A minibinder at the surface of a bacterial sialidase

The target is a sialidase from a Chloroflexota bacterium, possibly a single domain of it: MTAANRTTEERRVNWESLGGSLASTPAVVSWAGNEMQVFAIFADGQLWSRYWDGAAWHEWHPQGGELTGSPTACTWGADRIDVFARGVDGGLWHLWYEANGWQRWESLGQVASDPAASSWGRDRIDVFALGTDGDLLHAAWDGKSWSVA

The starting design is a minibinder of 68 residues: QAFEKDPNSPYSQIYKLYQDKGFAEAVKALEKAAKDKNDPELAKKVAKHYYGPGSKKKLAALLKALAQ

Predicted structure:
């Protein structure tokens, strides 16, 4: 190891607390260079979020649901955010934001894991999770409907 | 019912707060006003529109309308 430039030192950072009563790991999206929104499931089983508006953090805000595990989220721009989380019922649940605001929770069927999601551009979302048979499930949003692949 | 502007109304005070302290402080004050007034329509608007990426435009439009 005499030629190694590797360091084992931990980088030290000045963490700040953003509070909350999290029961999950967080998910975060950013649709613009100085804005972002953080999502987590709190101890009350609901989705909660905090928004950074470019100048300040807003307060934690409840967004409903009866959820478990950890959420994921994606965005294709300021007028669209999609959040996915597993419900206590075993379903994959989906909440989204459009230009007229936060919409509603809808179920996308039964899954056996927390989800992963991506949006490669306007009108496209891909969501993945384990199936109850141990396979990888996939559904895609094409701007009008969910289609199973 | 009178829709007269009241300079001591929560909306007029929130508009001034937005100008003086910024968007996040104004949203916090709006949420408190909805709770204090027991105003379910305002609370619904706050929950739907004022906590997310479109909220800056919607709050600014609401407060501008209230300030005229």
């Amino acid at each position: 190891m005499t030629a190694a430039n590797r360091t084992t030192e931990e980088r030290r950072v000045n963490w700040e607390s953003l509070g909350g009563s999290l029961a999950s790991t967080p998910a975060v999206v950013s649709w613009a260079g100085n804005e972002m929104q953080v999502f987590a499931i709190f101890a009350d089983g609901q989705l909660w979020s905090r928004y950074w508006d470019g100048a300040a953090w807003h307060e934690w805000h409840p967004q409903g649901g009866e959820l478990t595990g950890s959420p994921t989220a994606c965005t294709w721009g300021a007028d669209r955010i999609d959040v996915f989380a597993r419900g206590v019922d075993g379903g994959l649940w989906h909440l989204w934001y459009e230009a007229n605001g936060w919409q509603r929770w809808e179920s996308l069927g039964q899954v056996a894991s927390d989800p992963a999601a991506s949006s490669w551009g306007r009108d496209r979302i891909d969501v993945f999770a384990l199936g109850t048979d141990g396979d990888l499930l996939h559904a895609a949003w094409d701007g009008k409907s969910w289609s199973v692949a | 019912q009178a829709f007269e502007k009241d300079p001591n109304s929560p909306y007029s005070q929130i508009y001034k707060l937005y100008q003086d302290k910024g968007f996040a402080e104004a949203v916090k004050a709006l949420e408190k006003a909805a709770k204090d007034k027991n105003d379910p329509e305002l609370a619904k608007k706050v929950a739907k529109h004022y906590y997310g990426p479109g909220s800056k435009k919607k709050l600014a439009a609401l407060l501008k309308a209230l300030a005229q």

The site spans strands and loops of the target. It offers nonpolar surface at Trp31, Tyr51, Ile81 and Tyr97, imidazole rings at His58 and His61, acidic groups at Glu35, Asp53, Glu59 and Asp79, and loop backbone from Ala99 to Trp102. The binder faces it with helices 2, 3 and 4 and the loop joining the latter two.

Every structure and binding outcome here comes from computation rather than experiment. Each design is made from, and compared with, the best one so far, called the reference.

The first edit, p.Lys56Thr, replaces a helix 4 lysine that rests against target Asp53 and hydrogen-bonds to its backbone. This edit weakens predicted affinity. The complex cannot be modelled with confidence, so the new contacts are unknown, but threonine is probably too short to match the lysine's reach.

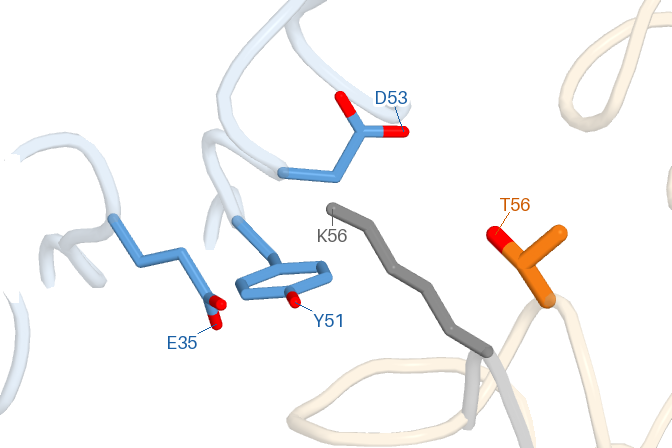
The p.Lys56Thr edit, with the old side chain in gray, the new one in orange, and target Glu35, Tyr51 and Asp53 in blue. The close-ups each come from a single predicted structure, whose polar contacts are dashed; the description keeps to bonds found in a majority of the models.

In p.Phe23Arg/p.Gly54Phe, the binder gives up a helix 2 phenylalanine lying against target Asp53 and His58, and a helix 4 glycine that grazes target Tyr97. Given these edits, predicted binding drops. No reliable placement emerges, and the cause could be the new charge, the new bulk or both.

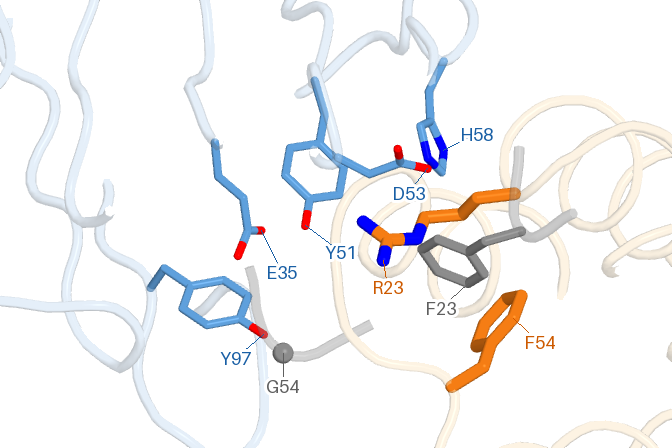
The p.Phe23Arg/p.Gly54Phe design laid onto the earlier pose, with target Asp53, His58 and Tyr97.

The edit p.Pro53Asn removes a helix 4 proline nestled among target Trp31, Ala78, Ile81 and Tyr97. Once it is made, the modelled interaction is undermined. The binder's position becomes uncertain, but a polar amide seems a poor substitute for a compact, rigid ring in these hydrophobic surroundings.

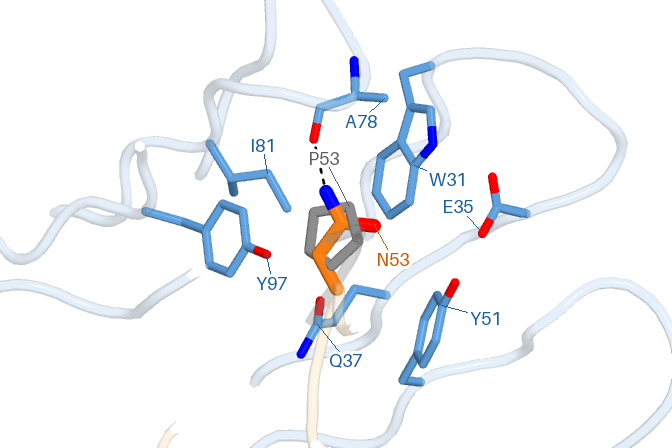
The p.Pro53Asn edit among target Trp31, Ala78, Ile81 and Tyr97.

The edit p.Tyr50Phe takes the hydroxyl from a helix 3 tyrosine that has no consistent contact with the target. This variant is predicted to be a far stronger binder, and it becomes the reference. The phenylalanine only brushes target His58, too little to explain the gain. A wholly nonpolar ring may settle better within the binder and steady the adjoining loop.

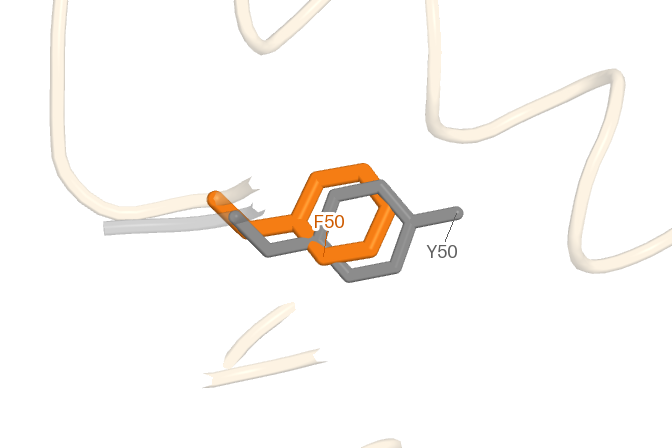
The p.Tyr50Phe edit, with no target residue near enough to draw.

In helix 2, p.Ala24Ser adds a hydroxyl to an alanine that sits against target His58. In comparison to the reference, this design shows a loss of predicted affinity. Serine touches the same histidine, so the cost may lie in drawing a hydroxyl out of water without giving it a partner.

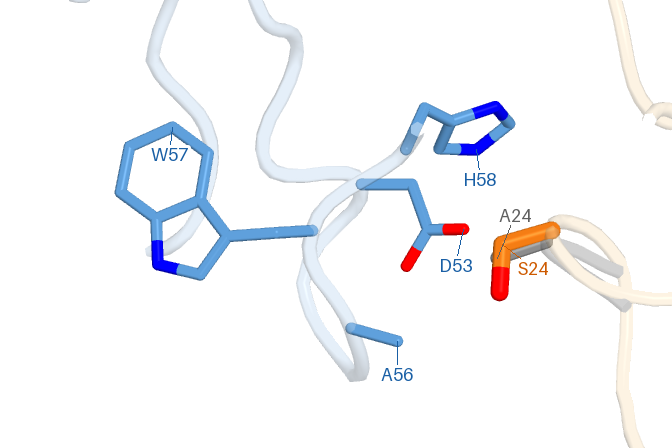
The p.Ala24Ser edit beside target Asp53, Trp57 and His58.

The edit p.Lys48Ala shortens a helix 3 lysine that lies on target Gly101 and hydrogen-bonds to the backbone of target Trp102 through both its main chain and its side chain. This edit greatly weakens predicted affinity. Alanine retains only the main-chain bond, which suggests that the side chain supplies much of the grip on this target loop.

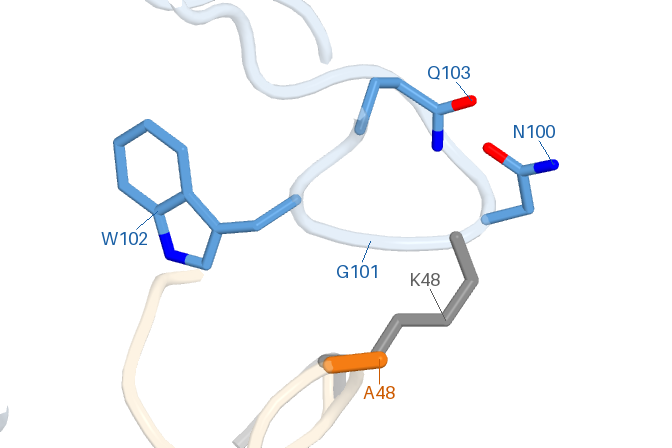
The p.Lys48Ala edit beside target Asn100, Gly101, Trp102 and Gln103.

The pair p.Phe23Leu/p.Ala47Pro changes the phenylalanine resting on target Asp53 and His58, and a helix 3 alanine that skims target His61 and Trp102. With these edits, computed binding rises, and both pass into the reference. Leucine keeps the phenylalanine's partners, while proline skims only Trp102. Binder Lys58 gains a hydrogen bond to target Tyr97, and binder Lys56 loses its bond to the target Asp53 backbone. Leucine may fit more neatly, or proline may reshape helix 3, but their effects cannot be separated.

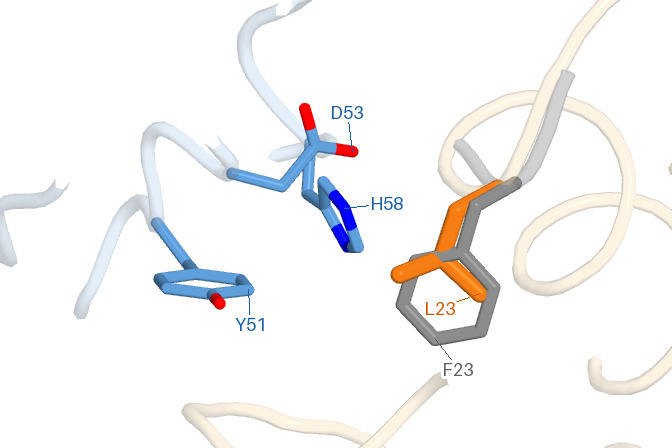
The p.Phe23Leu edit beside target Tyr51, Asp53 and His58.

The design p.Ala24Ser/p.Tyr51Phe alters the alanine on target His58 together with the binder's own Tyr51, a loop residue that leans on target His61 and hydrogen-bonds through its backbone to target Gln37 and Trp102. Once both edits are made, the predicted interaction is severely undermined. There is no dependable model of the new contacts. The serine, already unfavorable alone in an earlier reference, probably accounts for part of the loss.

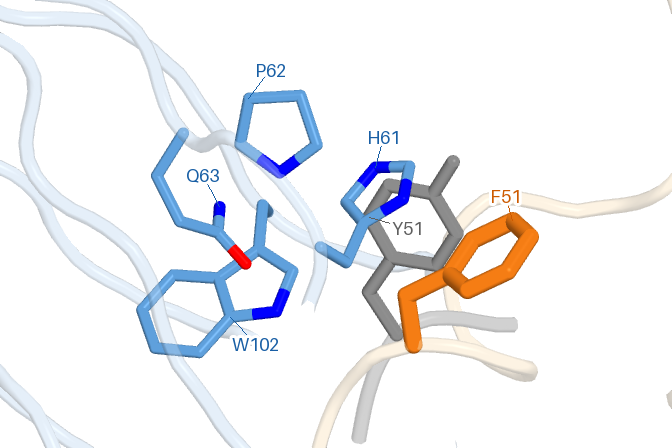
The p.Tyr51Phe edit of this pair, with target His61, Pro62, Gln63 and Trp102.

The edit p.Gly54Glu puts an acidic side chain on the glycine that lightly touches target Tyr51 and Tyr97. As a variant of the reference, it is expected to be a weaker binder. The glutamate's backbone hydrogen-bonds to target Tyr97, so the contacts do not explain the loss. The position may have little room for a side chain, or favor a conformation that glycine adopts more easily.

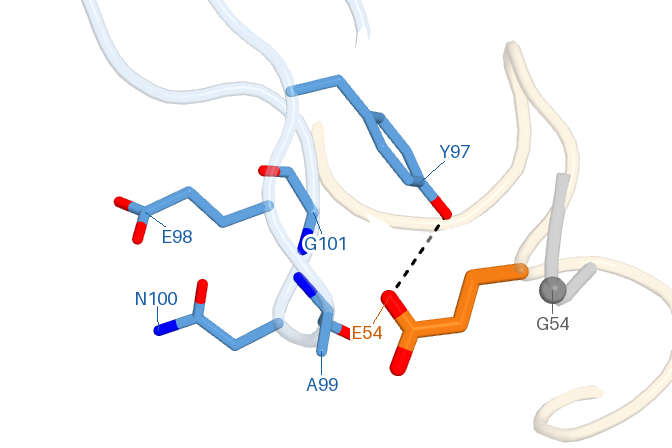
The p.Gly54Glu edit beside target Tyr97, Glu98 and Ala99.

Made alone, p.Tyr51Phe removes just the hydroxyl from the binder tyrosine that leans on target His61. Compared with the reference, the design loses computed affinity. The His61 contact and the backbone bonds to target Gln37 and Trp102 survive. Elsewhere, binder Lys56 regains its hold on target Asp53, while binder Lys58 loses its bond to target Tyr97. The hydroxyl seems to help, although no contact shows how. The loss is smaller than with p.Ala24Ser included, implying that the serine adds its own cost.

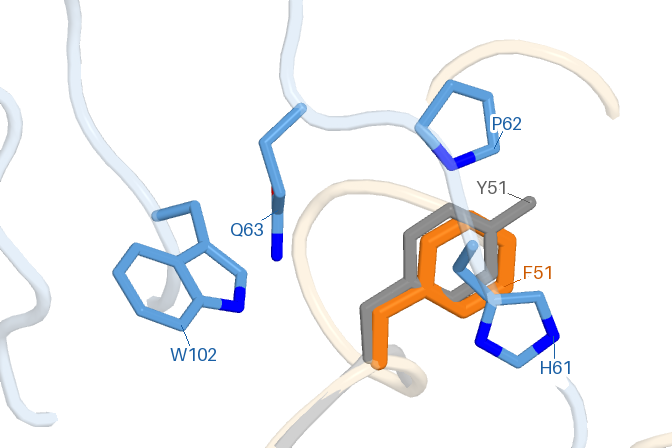
The single p.Tyr51Phe edit, with target His61, Pro62, Gln63 and Trp102.

The edit p.Tyr51Asn exchanges the same ring on target His61 for a short amide. It lowers the expected affinity. The backbone bonds persist, but asparagine no longer reaches His61, and the side chain of binder Lys48 releases target Gly101 and Trp102. New contacts, including binder Pro47 with target His61 and binder His49 with target Asn100, apparently fail to compensate.

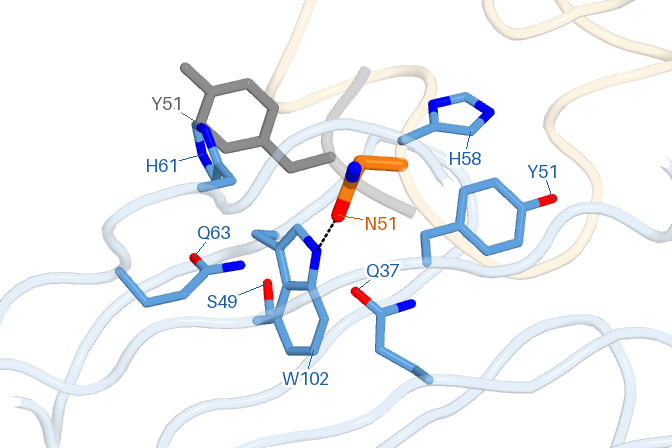
The p.Tyr51Asn edit among target Gln37, His58, His61 and Trp102.

With p.Tyr51His, a smaller, more polar ring replaces the tyrosine against target His61. Modelled binding drops. Histidine nevertheless keeps the tyrosine's contacts and adds hydrogen bonds to target His58 and His61, while the neighboring binder backbone gains bonds to target His58 and Tyr51. The contacts offer no explanation, though new polar bonds may not repay the cost of shedding water.

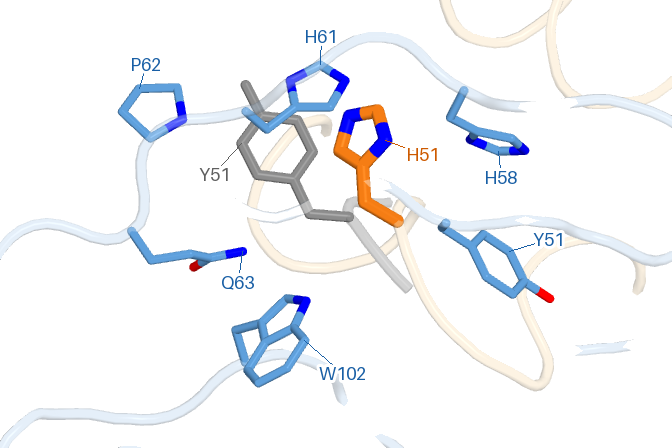
The p.Tyr51His edit among target Tyr51, His58, His61 and Trp102.

The pair p.Lys48His/p.Tyr51Arg replaces both the lysine on target Gly101 and Trp102 and the tyrosine on target His61. With both in place, the computed interaction is sharply weakened. The histidine keeps only the main-chain bond to target Trp102. The arginine lies against target Tyr51 and His58 and hydrogen-bonds to target His61, but loses the backbone bond to target Gln37. The resemblance to p.Lys48Ala suggests that the missing lysine contributes, although neither edit is tested alone.

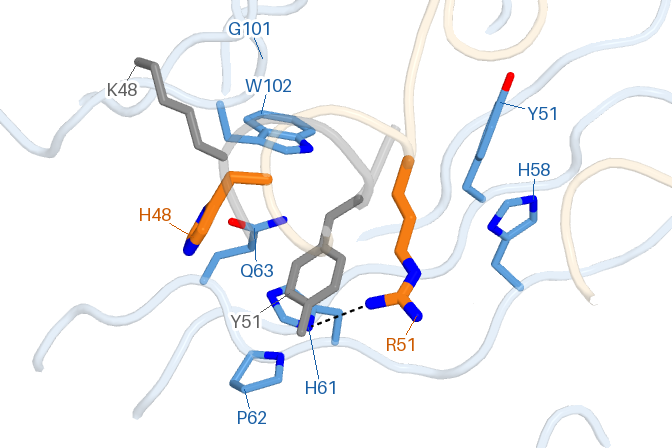
The p.Lys48His/p.Tyr51Arg edits, with target Tyr51, His58, His61, Gly101 and Trp102.

The edit p.Lys45Leu replaces a helix 3 lysine that makes no lasting contact with the target. The variant is predicted to be a stronger binder and becomes the reference. Leucine also stays clear of the target, but contacts shift elsewhere. Binder Glu31 hydrogen-bonds to target His61, and binder Pro53 meets target Tyr51. Target Tyr97 now bonds to the backbone of binder Gly54 instead of binder Pro53 and Lys58, and binder His49 loses its bond to the target Asn100 backbone. The benefit is presumably indirect, perhaps from a steadier helix that seats the binder differently.

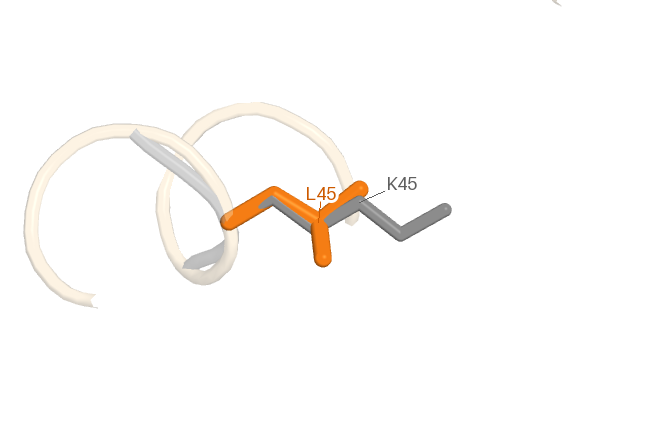
The p.Lys45Leu edit, with no target residue close enough to appear.

The edit p.Lys56Ile removes a lysine that now lies along target Glu35 and Asp53, forming a salt bridge with the former and a hydrogen bond to the backbone of the latter. Relative to the reference, the design shows a large loss of predicted affinity. Isoleucine finds no stable partner, and binder Lys48 loses its bonds to target Trp102. As with threonine, a short, branched, uncharged side chain seems unable to serve this acidic patch.

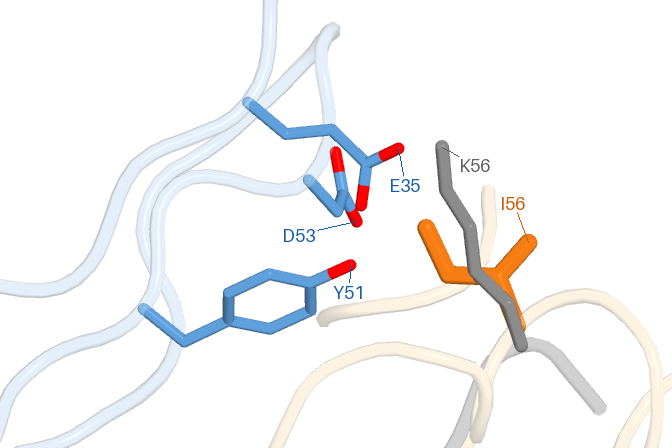
The p.Lys56Ile edit beside target Glu35, Tyr51 and Asp53.

The pair p.Glu31Phe/p.Ser55Leu replaces the helix 2 glutamate bonded to target His61 and a helix 4 serine in glancing contact with target Tyr51 and His58. Together the edits greatly weaken modelled affinity. Phenylalanine rests on target His61 and leucine on target Tyr51, but the glutamate's hydrogen bond is gone. The side chain of binder Lys48 also leaves the target loop, and binder Tyr51 loses its bond to target Gln37. Added bulk at either position may displace these anchors.

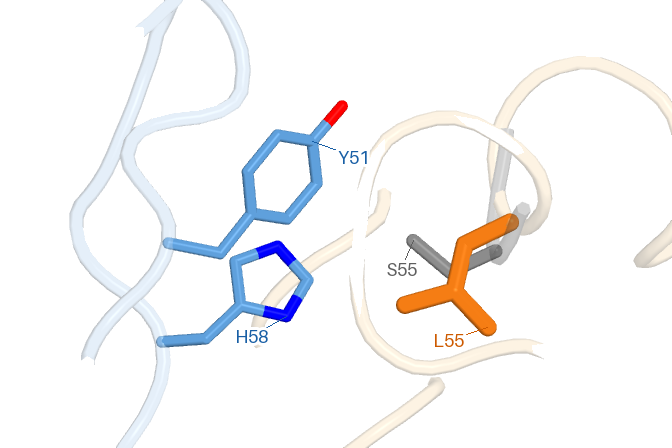
The p.Ser55Leu edit beside target Tyr51 and His58.

The best design overall carries p.Phe23Leu/p.Lys45Leu/p.Ala47Pro/p.Tyr50Phe, has a confidently modelled interface, and is predicted to bind far better than the start: QAFEKDPNSPYSQIYKLYQDKGLAEAVKALEKAAKDKNDPELAKLVPKHFYGPGSKKKLAALLKALAQ

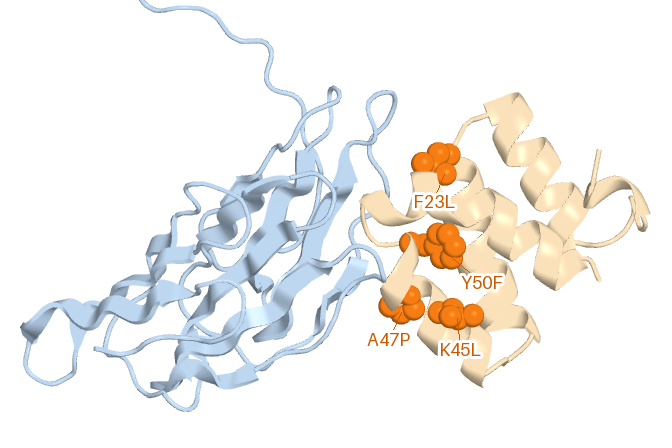
The whole final complex, with the target in pale blue, the binder in pale orange, and the side chains that differ from the start as orange spheres.

Against this target, the predictions favor long, positively charged side chains at two binder positions: Lys48 for the target backbone at Gly101 and Trp102, and Lys56 for target Glu35 and Asp53. Between them, they favor binder Tyr51 on target His61, with its backbone bonded to target Gln37 and Trp102, and binder Pro53 among target Trp31, Tyr51, Ile81 and Tyr97, followed by glycine. Nonpolar binder residues Leu23, Ala24 and Val27 cover target His58. Binder Phe50 and Leu45 help with little or no direct contact, whereas Leu23 and Pro47 are supported only as a pair.

The predictions disfavor shortening either anchoring lysine, placing serine at binder position 24, asparagine at 53 or glutamate at 54, and replacing binder Tyr51 even with a similar ring. They also disfavor bulky hydrophobic residues at binder positions 31 and 55 together. On the whole, they reward keeping the existing anchors and adjusting the residues around them more than they reward extra hydrogen bonds alone.